# Shaping a minibinder against pyrrolidone-carboxylate peptidase

The target was pyrrolidone-carboxylate peptidase from Lysinibacillus sphaericus, an enzyme that removes pyroglutamate from the amino termini of peptides. Its site consisted mostly of loops, mixing hydrophobic patches with charged side chains.

Target sequence: MTKILLTGFEPFLDYKLNPTMQIVENLDGEKIENYHIIGRILSVDFQQSAEQLKRHIEEIEPQIIISLGLAGGRFKITPERIAINIKDGEPDNNGYSPVDESIQEEGADAYLTNLPIRHMINRLQEEGYPAEISNTAGTYLCNNIMYEGLVYAQQHEGVRAGFIHIPASFELAIQHGKIPGWHIRDLIAAVKLCIEETVRAGNH

Starting binder, 91 residues: GVAEDLIEIIDLLKKYYKKSPKYKFLKNLRKFAKKHANNDENLRRVLRPLAILAKFADPNDPDVKKAKKIIERVKKYLFGDDDDYLDTIII

Backbone model:
């Protein structure tokens, strides 16, 4: 059975939720054509999230790795084009803040996603969802996880990997007070469309 | 300076959070602020987590009230008046 590893993140600091958790939990166990979705939640922690991802990949041996992260403040779904070999960001939930560190000392400077991100945004826009391709995932946890997924994809023929940033849900937007939100059912539907486009590209 | 103000905020919130898992987070953040005391770009990273912890803390606690006042002062020094920095959250 062909497997999709779908990841999200725990809440940041004292926020009560991260909508990527709700999306992953909702889609976990679903089947799309010949693919089976396996959902996993990563820590907001540079070291732990990378270790968790590698363990999940080893256990699952997925053909598709799609990682989700929150971009509170954006109103569009943004599939990411590129991950760069840098950790440089605000403190994670353990208080660790890397400054210009490599993700992999001898790794490539960058990897382009091999997810069908143009097809994703076209399909999202057809369905009435705001979407665009993002050309920087930043240098925080999302970029780190995207990079690690793409390292695996480079080493394993046929594996596709990448990252999608999502807007906040209404519940998170209310808790924050100053950012736009989507209804969680629309976020779930949008992510499912992205997964369907990825499965379609892999099956033809 | 900015590092001393950030350390004061951290120490106030450590007192408030002394029995919480957040104590370790604040301890590590304090180490970062000390290590980078002369680098305002790196010190900017410290403010958002502190603002979040203060936001969800008891608004009537005197240490929290003092921390919030210092946060607003530091925000002005590091980001000026036209600053949307604390209004985003990206993971």

The binder met the target mainly through helices 2 and 3 and a C-terminal tail. Every mutation below was made in the binder and compared with the parent, the best design up to that step. All structures and changes in binding were computed, not measured.

## 1. N28S, K55N, F56T

In helix 2, Asn28 hydrogen-bonded to the backbone of target Asn94. In helix 3, Lys55 bonded to the backbones of target Gln175 and His176, while Phe56 lay against target Asp14, Tyr15 and Gln175. Weaker binding was computed for the three mutations, so the parent stayed.

Ser28 lost its hydrogen bond, Asn55 made no lasting contact, and Thr56 reached only target Asp14. The shorter side chains probably lacked the reach.

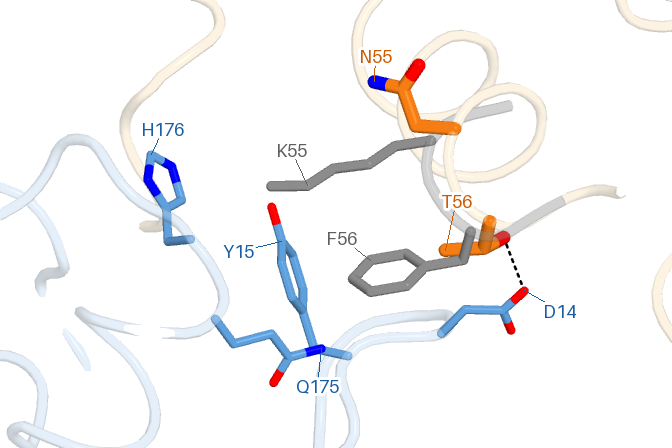
F56T and K55N, with old side chains gray, new ones orange, and target Asp14, Tyr15, Gln175 and His176 blue. These views use one predicted model apiece and draw its polar contacts as dashes; only those that persist from model to model count as bonds in the text.

## 2. F25A, N42L, D87N

Phe25 in helix 2 covered target Leu13, Pro91 and Asn93 through Gly95. Asn42 in helix 3 grazed target Val99, and the tail's Asp87 formed a salt bridge with target Lys178. I'd call this set a predicted winner, and it became the parent.

Ala25 touched only target Asn94, Leu42 settled against target Val99, and Asn87 kept touching target Lys178 without the bridge. Better hydrophobic matching or less crowding may have helped, though their contributions could not be separated.

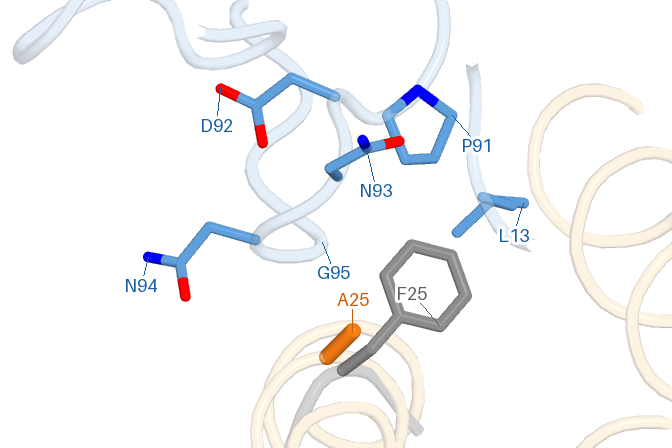
F25A beside target Leu13 and Pro91 through Gly95.

## 3. K22R, H36Y, I90E

In helix 2, Lys22 touched target Leu13 and paired with Asp14, while His36 brushed target Val99. The tail's Ile90 lay loosely near target Ala71. The binding prediction improved relative to the parent, and all three mutations were carried forward.

Arg22 kept lysine's contacts and added a hydrogen bond to the backbone of target Leu13. Tyr36 rested on target Val99, and binder Glu90 on target Ala71. Several firmer contacts plausibly added up.

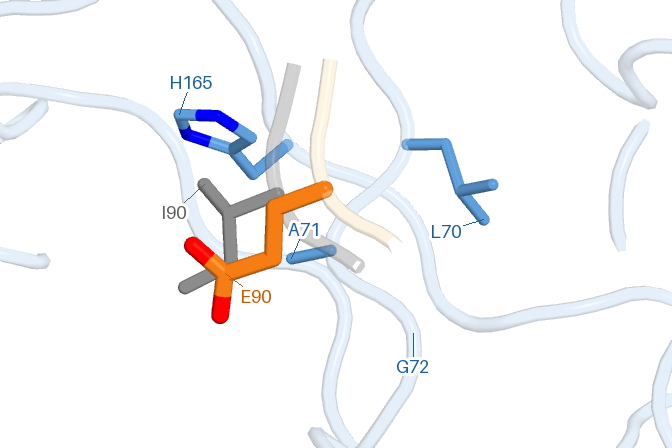
I90E beside target Leu70, Ala71, Gly72 and His165.

## 4. P49V

Pro49 in helix 3 sat against target Pro91. Carrying P49V, the binder was predicted to be slightly stronger, and it became the parent.

Val49 kept that contact, and the backbone of binder Leu86 gained a hydrogen bond to target His176, though some packing elsewhere was lost. Replacing proline restores a backbone amide hydrogen, which may have suited the helix.

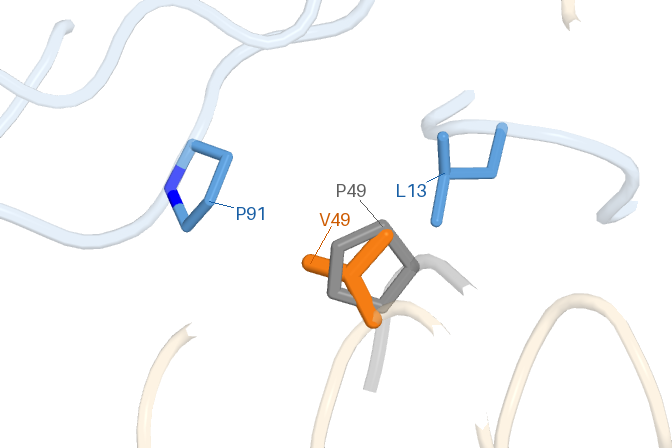
P49V beside target Leu13 and Pro91.

## 5. A25T, I52F, L53W

Ala25 touched target Asn94, while Ile52 and Leu53 in helix 3 both met target Leu13. Far weaker binding was computed, and the mutations were dropped.

Thr25 added a hydrogen bond to the backbone of target Asn93, and both new rings touched target Leu13. However, binder Arg22 lost its hold on that leucine, and binder Tyr17 its bond to target Asp14. The added bulk may have displaced these neighbors.

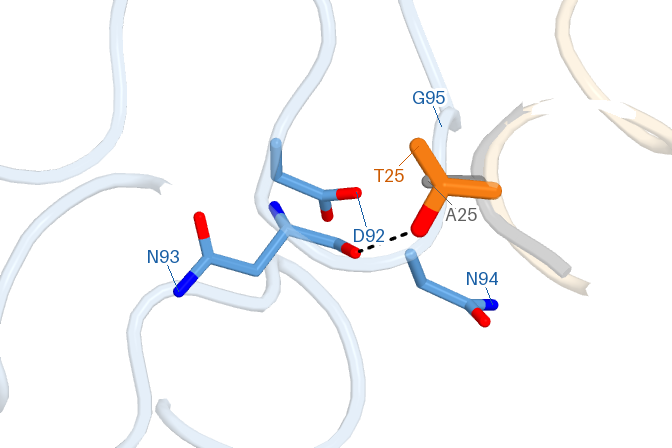
A25T beside target Asp92 through Gly95.

## 6. K24D, L42I, F56H

Lys24 in helix 2 leaned on target Asn94, Leu42 on target Val99, and Phe56 on target Asp14, Tyr15 and Gln175. I'd call this combination a predicted loser, and the parent stayed.

Ile42 preserved its contact, but Asp24 nearly let go and His56 missed target Gln175. Binder Arg22 also lost its salt bridge. A looser grip around target Asp14 was one plausible cause.

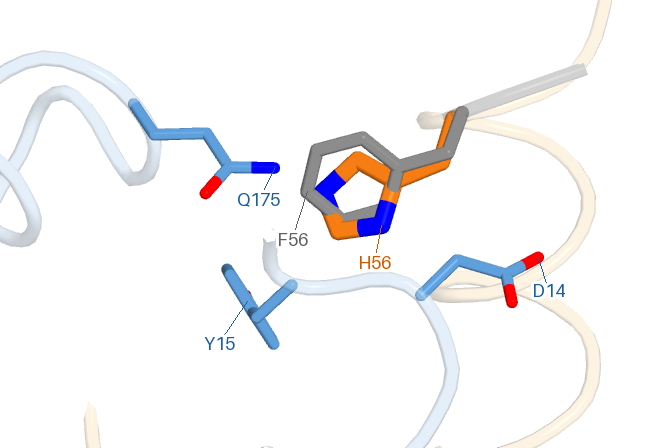
F56H beside target Asp14, Tyr15 and Gln175.

## 7. R22N, I52W, E90L

Arg22 held target Leu13 and Asp14, and Ile52 shared that leucine. In this parent, binder Glu90 touched target Ala71 and formed a salt bridge with target Arg74. The call was for greatly weakened predicted binding, so nothing was kept.

Asn22 retained only packing against target Leu13, Trp52 turned to target His176, and Leu90 met target Ala71 and His165. Lost charge pairing and an oversized ring could both have contributed.

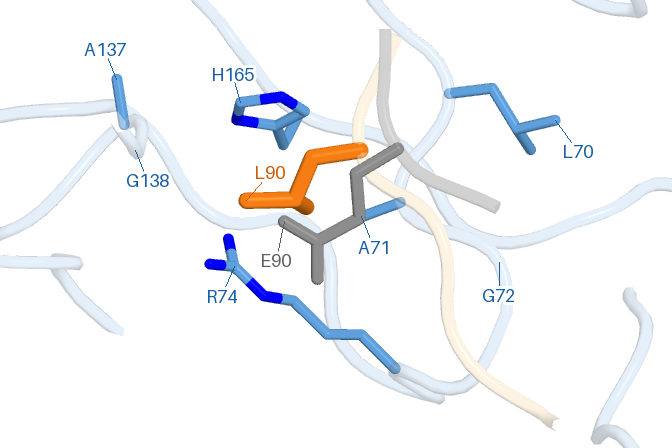
E90L beside target Leu70, Ala71, Arg74 and His165.

## 8. R45Y, V49F, E90W

Arg45 in helix 3 paired with target Asp88 and hydrogen-bonded to target Ser97 and the backbones of Gly89 and Pro98. Val49 touched target Pro91, and binder Glu90 met target Ala71 and Arg74. With these mutations, the binder was expected to be weaker than the parent, which stayed.

Phe49 and Trp90 spread over more of the target, but Tyr45 kept only packing against target Gly89 and Glu90. Extra aromatic surface apparently could not replace the lost polar bonds.

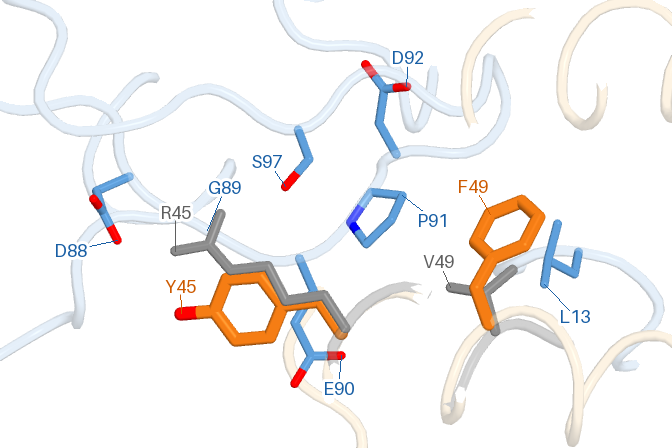
R45Y and V49F beside target Leu13, Asp88 through Asp92, and Ser97.

## 9. F32Y, R48N, I91F

Phe32 in helix 2 covered target Ser97 and Val99, and Arg48 in helix 3 paired with target Glu90. The terminal Ile91 nestled among target Phe9, Phe12 and Val44. The computation gave weaker binding, leaving the parent in place.

Tyr32 added a hydrogen bond to target Ser97, but Asn48 lost the salt bridge. Phe91 traded target Phe9 and Val44 for Leu70 and Tyr140. Either the missing charge or the reseated tail could have been responsible.

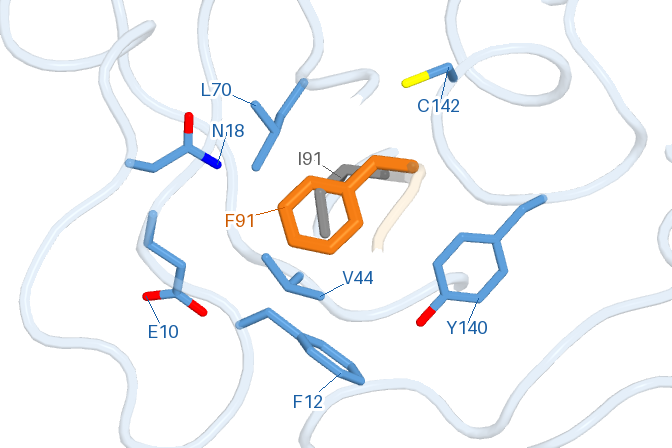
I91F beside target Phe12, Val44, Leu70 and Tyr140.

## 10. F32W, F56N, I91F

Phe32 lay on target Ser97 and Val99, Phe56 on target Asp14, Tyr15 and Gln175, and Ile91 in its hydrophobic pocket. On the prediction, I'd call this set a loser, and it was discarded.

Trp32 kept its partners, but binder Tyr36 lost target Val99. Asn56 bonded to target Gln175 while releasing Tyr15, and Phe91 again missed target Phe9 and Val44. Poorer hydrophobic fit seemed the likely cost.

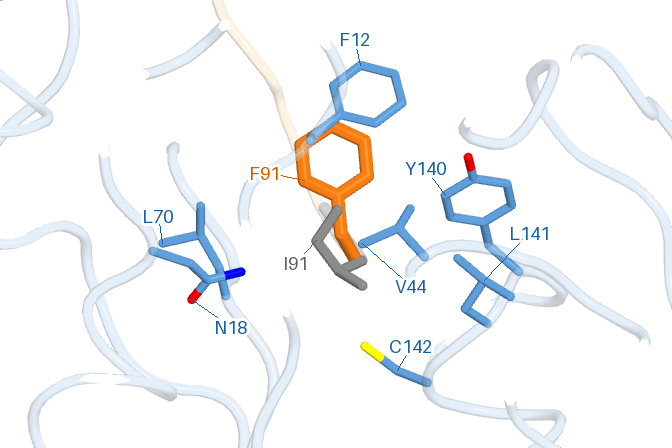
I91F with target Phe12, Val44, Leu70 and Tyr140 through Cys142.

## 11. A25M, F56N, I71L

Ala25 touched target Asn94, and Phe56 covered the patch around target Tyr15. Ile71 in helix 4 had no stable target contact. Predicted binding weakened slightly relative to the parent, which was retained.

Met25 reached target Leu13 and Asn93 through Gly95, Asn56 only skimmed its patch, and Leu71 remained uninvolved. Methionine's packing may have partly offset the missing ring.

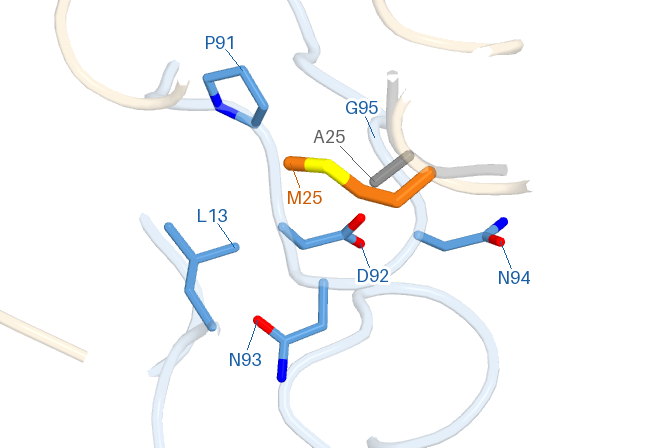
A25M beside target Leu13 and Pro91 through Gly95.

## 12. R22E, F32M, T88D

Arg22 held target Leu13 and Asp14, Phe32 covered target Ser97 and Val99, and the tail's Thr88 grazed target Gly72. Carrying these mutations, the binder was predicted to be far weaker, and the parent stayed.

The complex could not be modelled reliably, so no new contacts could be read. Repulsion between binder Glu22 and target Asp14 was a reasonable guess.

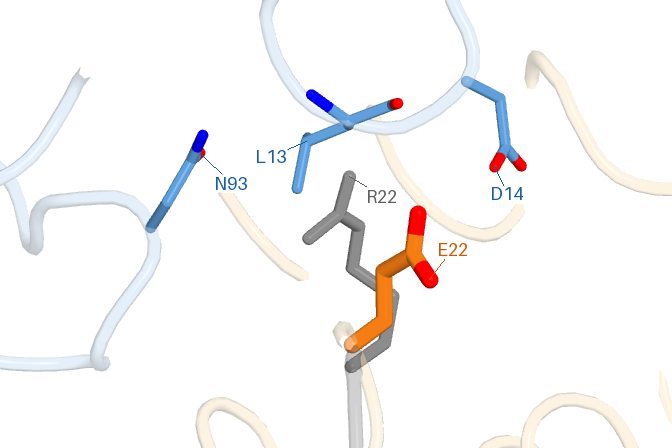
R22E with target Leu13, Asp14 and Asn93.

## 13. R45V, R48Y, N87L

Arg45 and Arg48 paired with target Asp88 and Glu90, respectively, while Asn87 touched target Lys178. Much weaker binding was computed, and the mutations were rejected.

The binder's placement was too uncertain to assign contacts. Removing both positive charges facing an acidic loop probably hurt, although the tail mutation could have contributed.

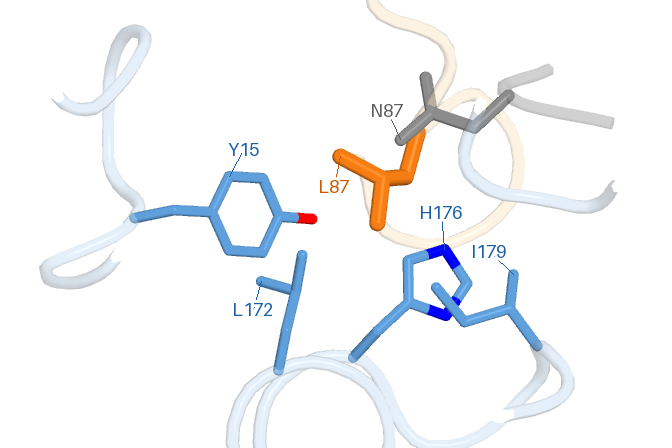
N87L, with the old binder laid onto the new pose, near target Tyr15, Leu172, His176 and Ile179.

## 14. A25N

Ala25 rested against target Asn94. I'd call A25N a loser for predicted binding, so alanine stayed.

Asn25 gained hydrogen bonds to the backbones of target Asp92 and Asn93. Meanwhile, binder Tyr17 lost target Asp14, and binder Glu90 lost target Ala71 and Arg74. The new bonds may not have repaid the cost of stripping water from the amide and shifting the interface.

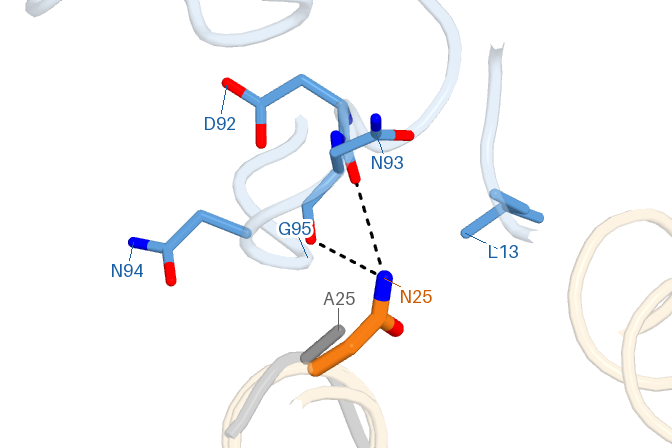
A25N beside target Leu13 and Asp92 through Gly95.

## 15. V49A, F56V, E90I

Val49 met target Pro91, Phe56 met target Asp14, Tyr15 and Gln175, and binder Glu90 met target Ala71 and Arg74. The binding prediction was about unchanged, and the parent was kept.

Ala49 still touched target Pro91, Val56 retained target Asp14 and Tyr15, and Ile90 lay against target Ala71 and His165. Nonpolar packing seemed sufficient here, suggesting that neither the ring nor the tail's salt bridge was essential.

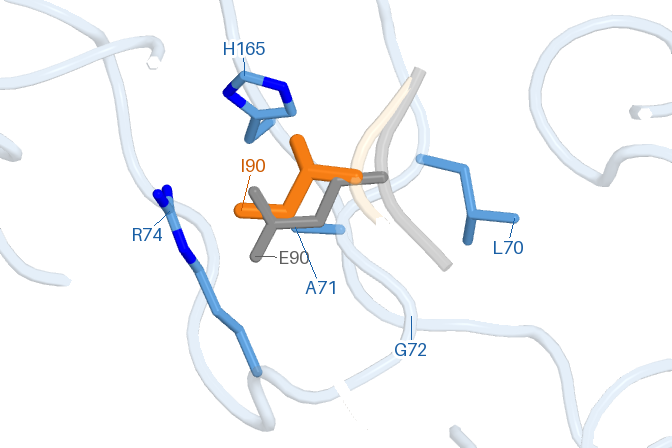
E90I beside target Leu70, Ala71, Arg74 and His165.

## 16. L29V

Leu29 in helix 2 touched target Pro91 and Gly95. Carrying L29V, the binder was expected to bind about as well as the parent, which stayed.

Val29 kept both contacts, so a smaller hydrophobic side chain apparently served equally well.

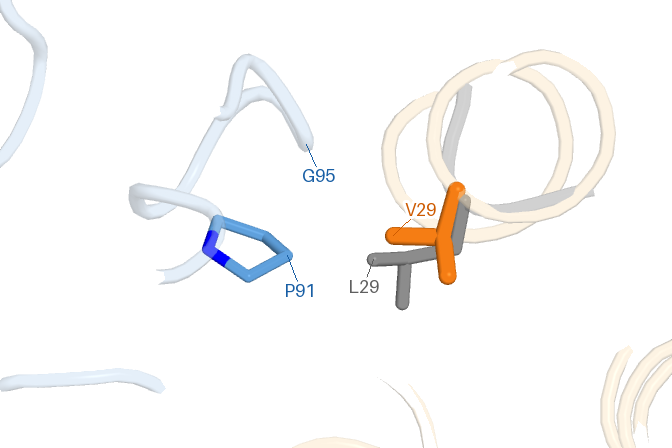
L29V beside target Pro91 and Gly95.

## What this target wants from a binder

The best design came from step 4 and carried K22R, F25A, H36Y, N42L, P49V, D87N and I90E. Its predicted binding was far better than the start's, with a confidently modelled interface.

Final sequence: GVAEDLIEIIDLLKKYYKKSPRYKALKNLRKFAKKYANNDELLRRVLRVLAILAKFADPNDPDVKKAKKIIERVKKYLFGDDDDYLNTIEI

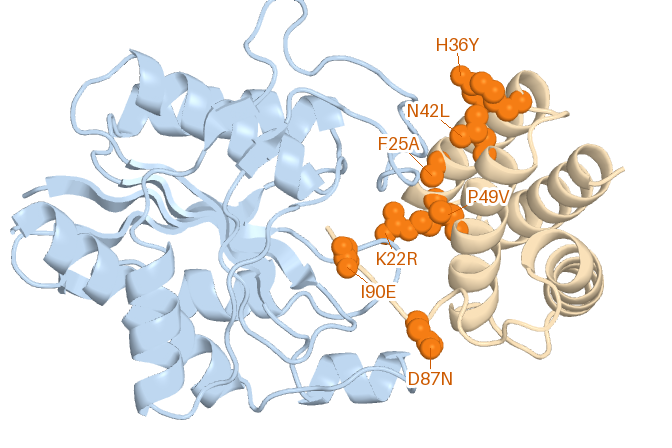
The final complex, with the target pale blue, the binder pale orange, and side chains differing from the start as orange spheres.

The predictions favored arginines at binder positions 22, 45 and 48, facing target Asp14, Asp88 and Glu90. Every variant that removed one fared worse, though always alongside other mutations.

They also favored hydrophobic side chains of fitting size: binder Phe32, Tyr36 and Leu42 around target Val99, binder Ile52 and Leu53 on target Leu13, and the tail's Ile89 and Ile91 against target Phe12. Binder position 29 accepted leucine or valine, and valine slightly beat proline at 49. Alanine was favored at 25, and a nonpolar residue at 56, while position 90 appeared more flexible.

The predictions argued against asparagine at binder position 25 and, less directly because the mutations came in groups, against polar residues at 56 and aromatic rings at 52, 53 or 91. Added contacts often failed to improve predicted binding when established ones were lost.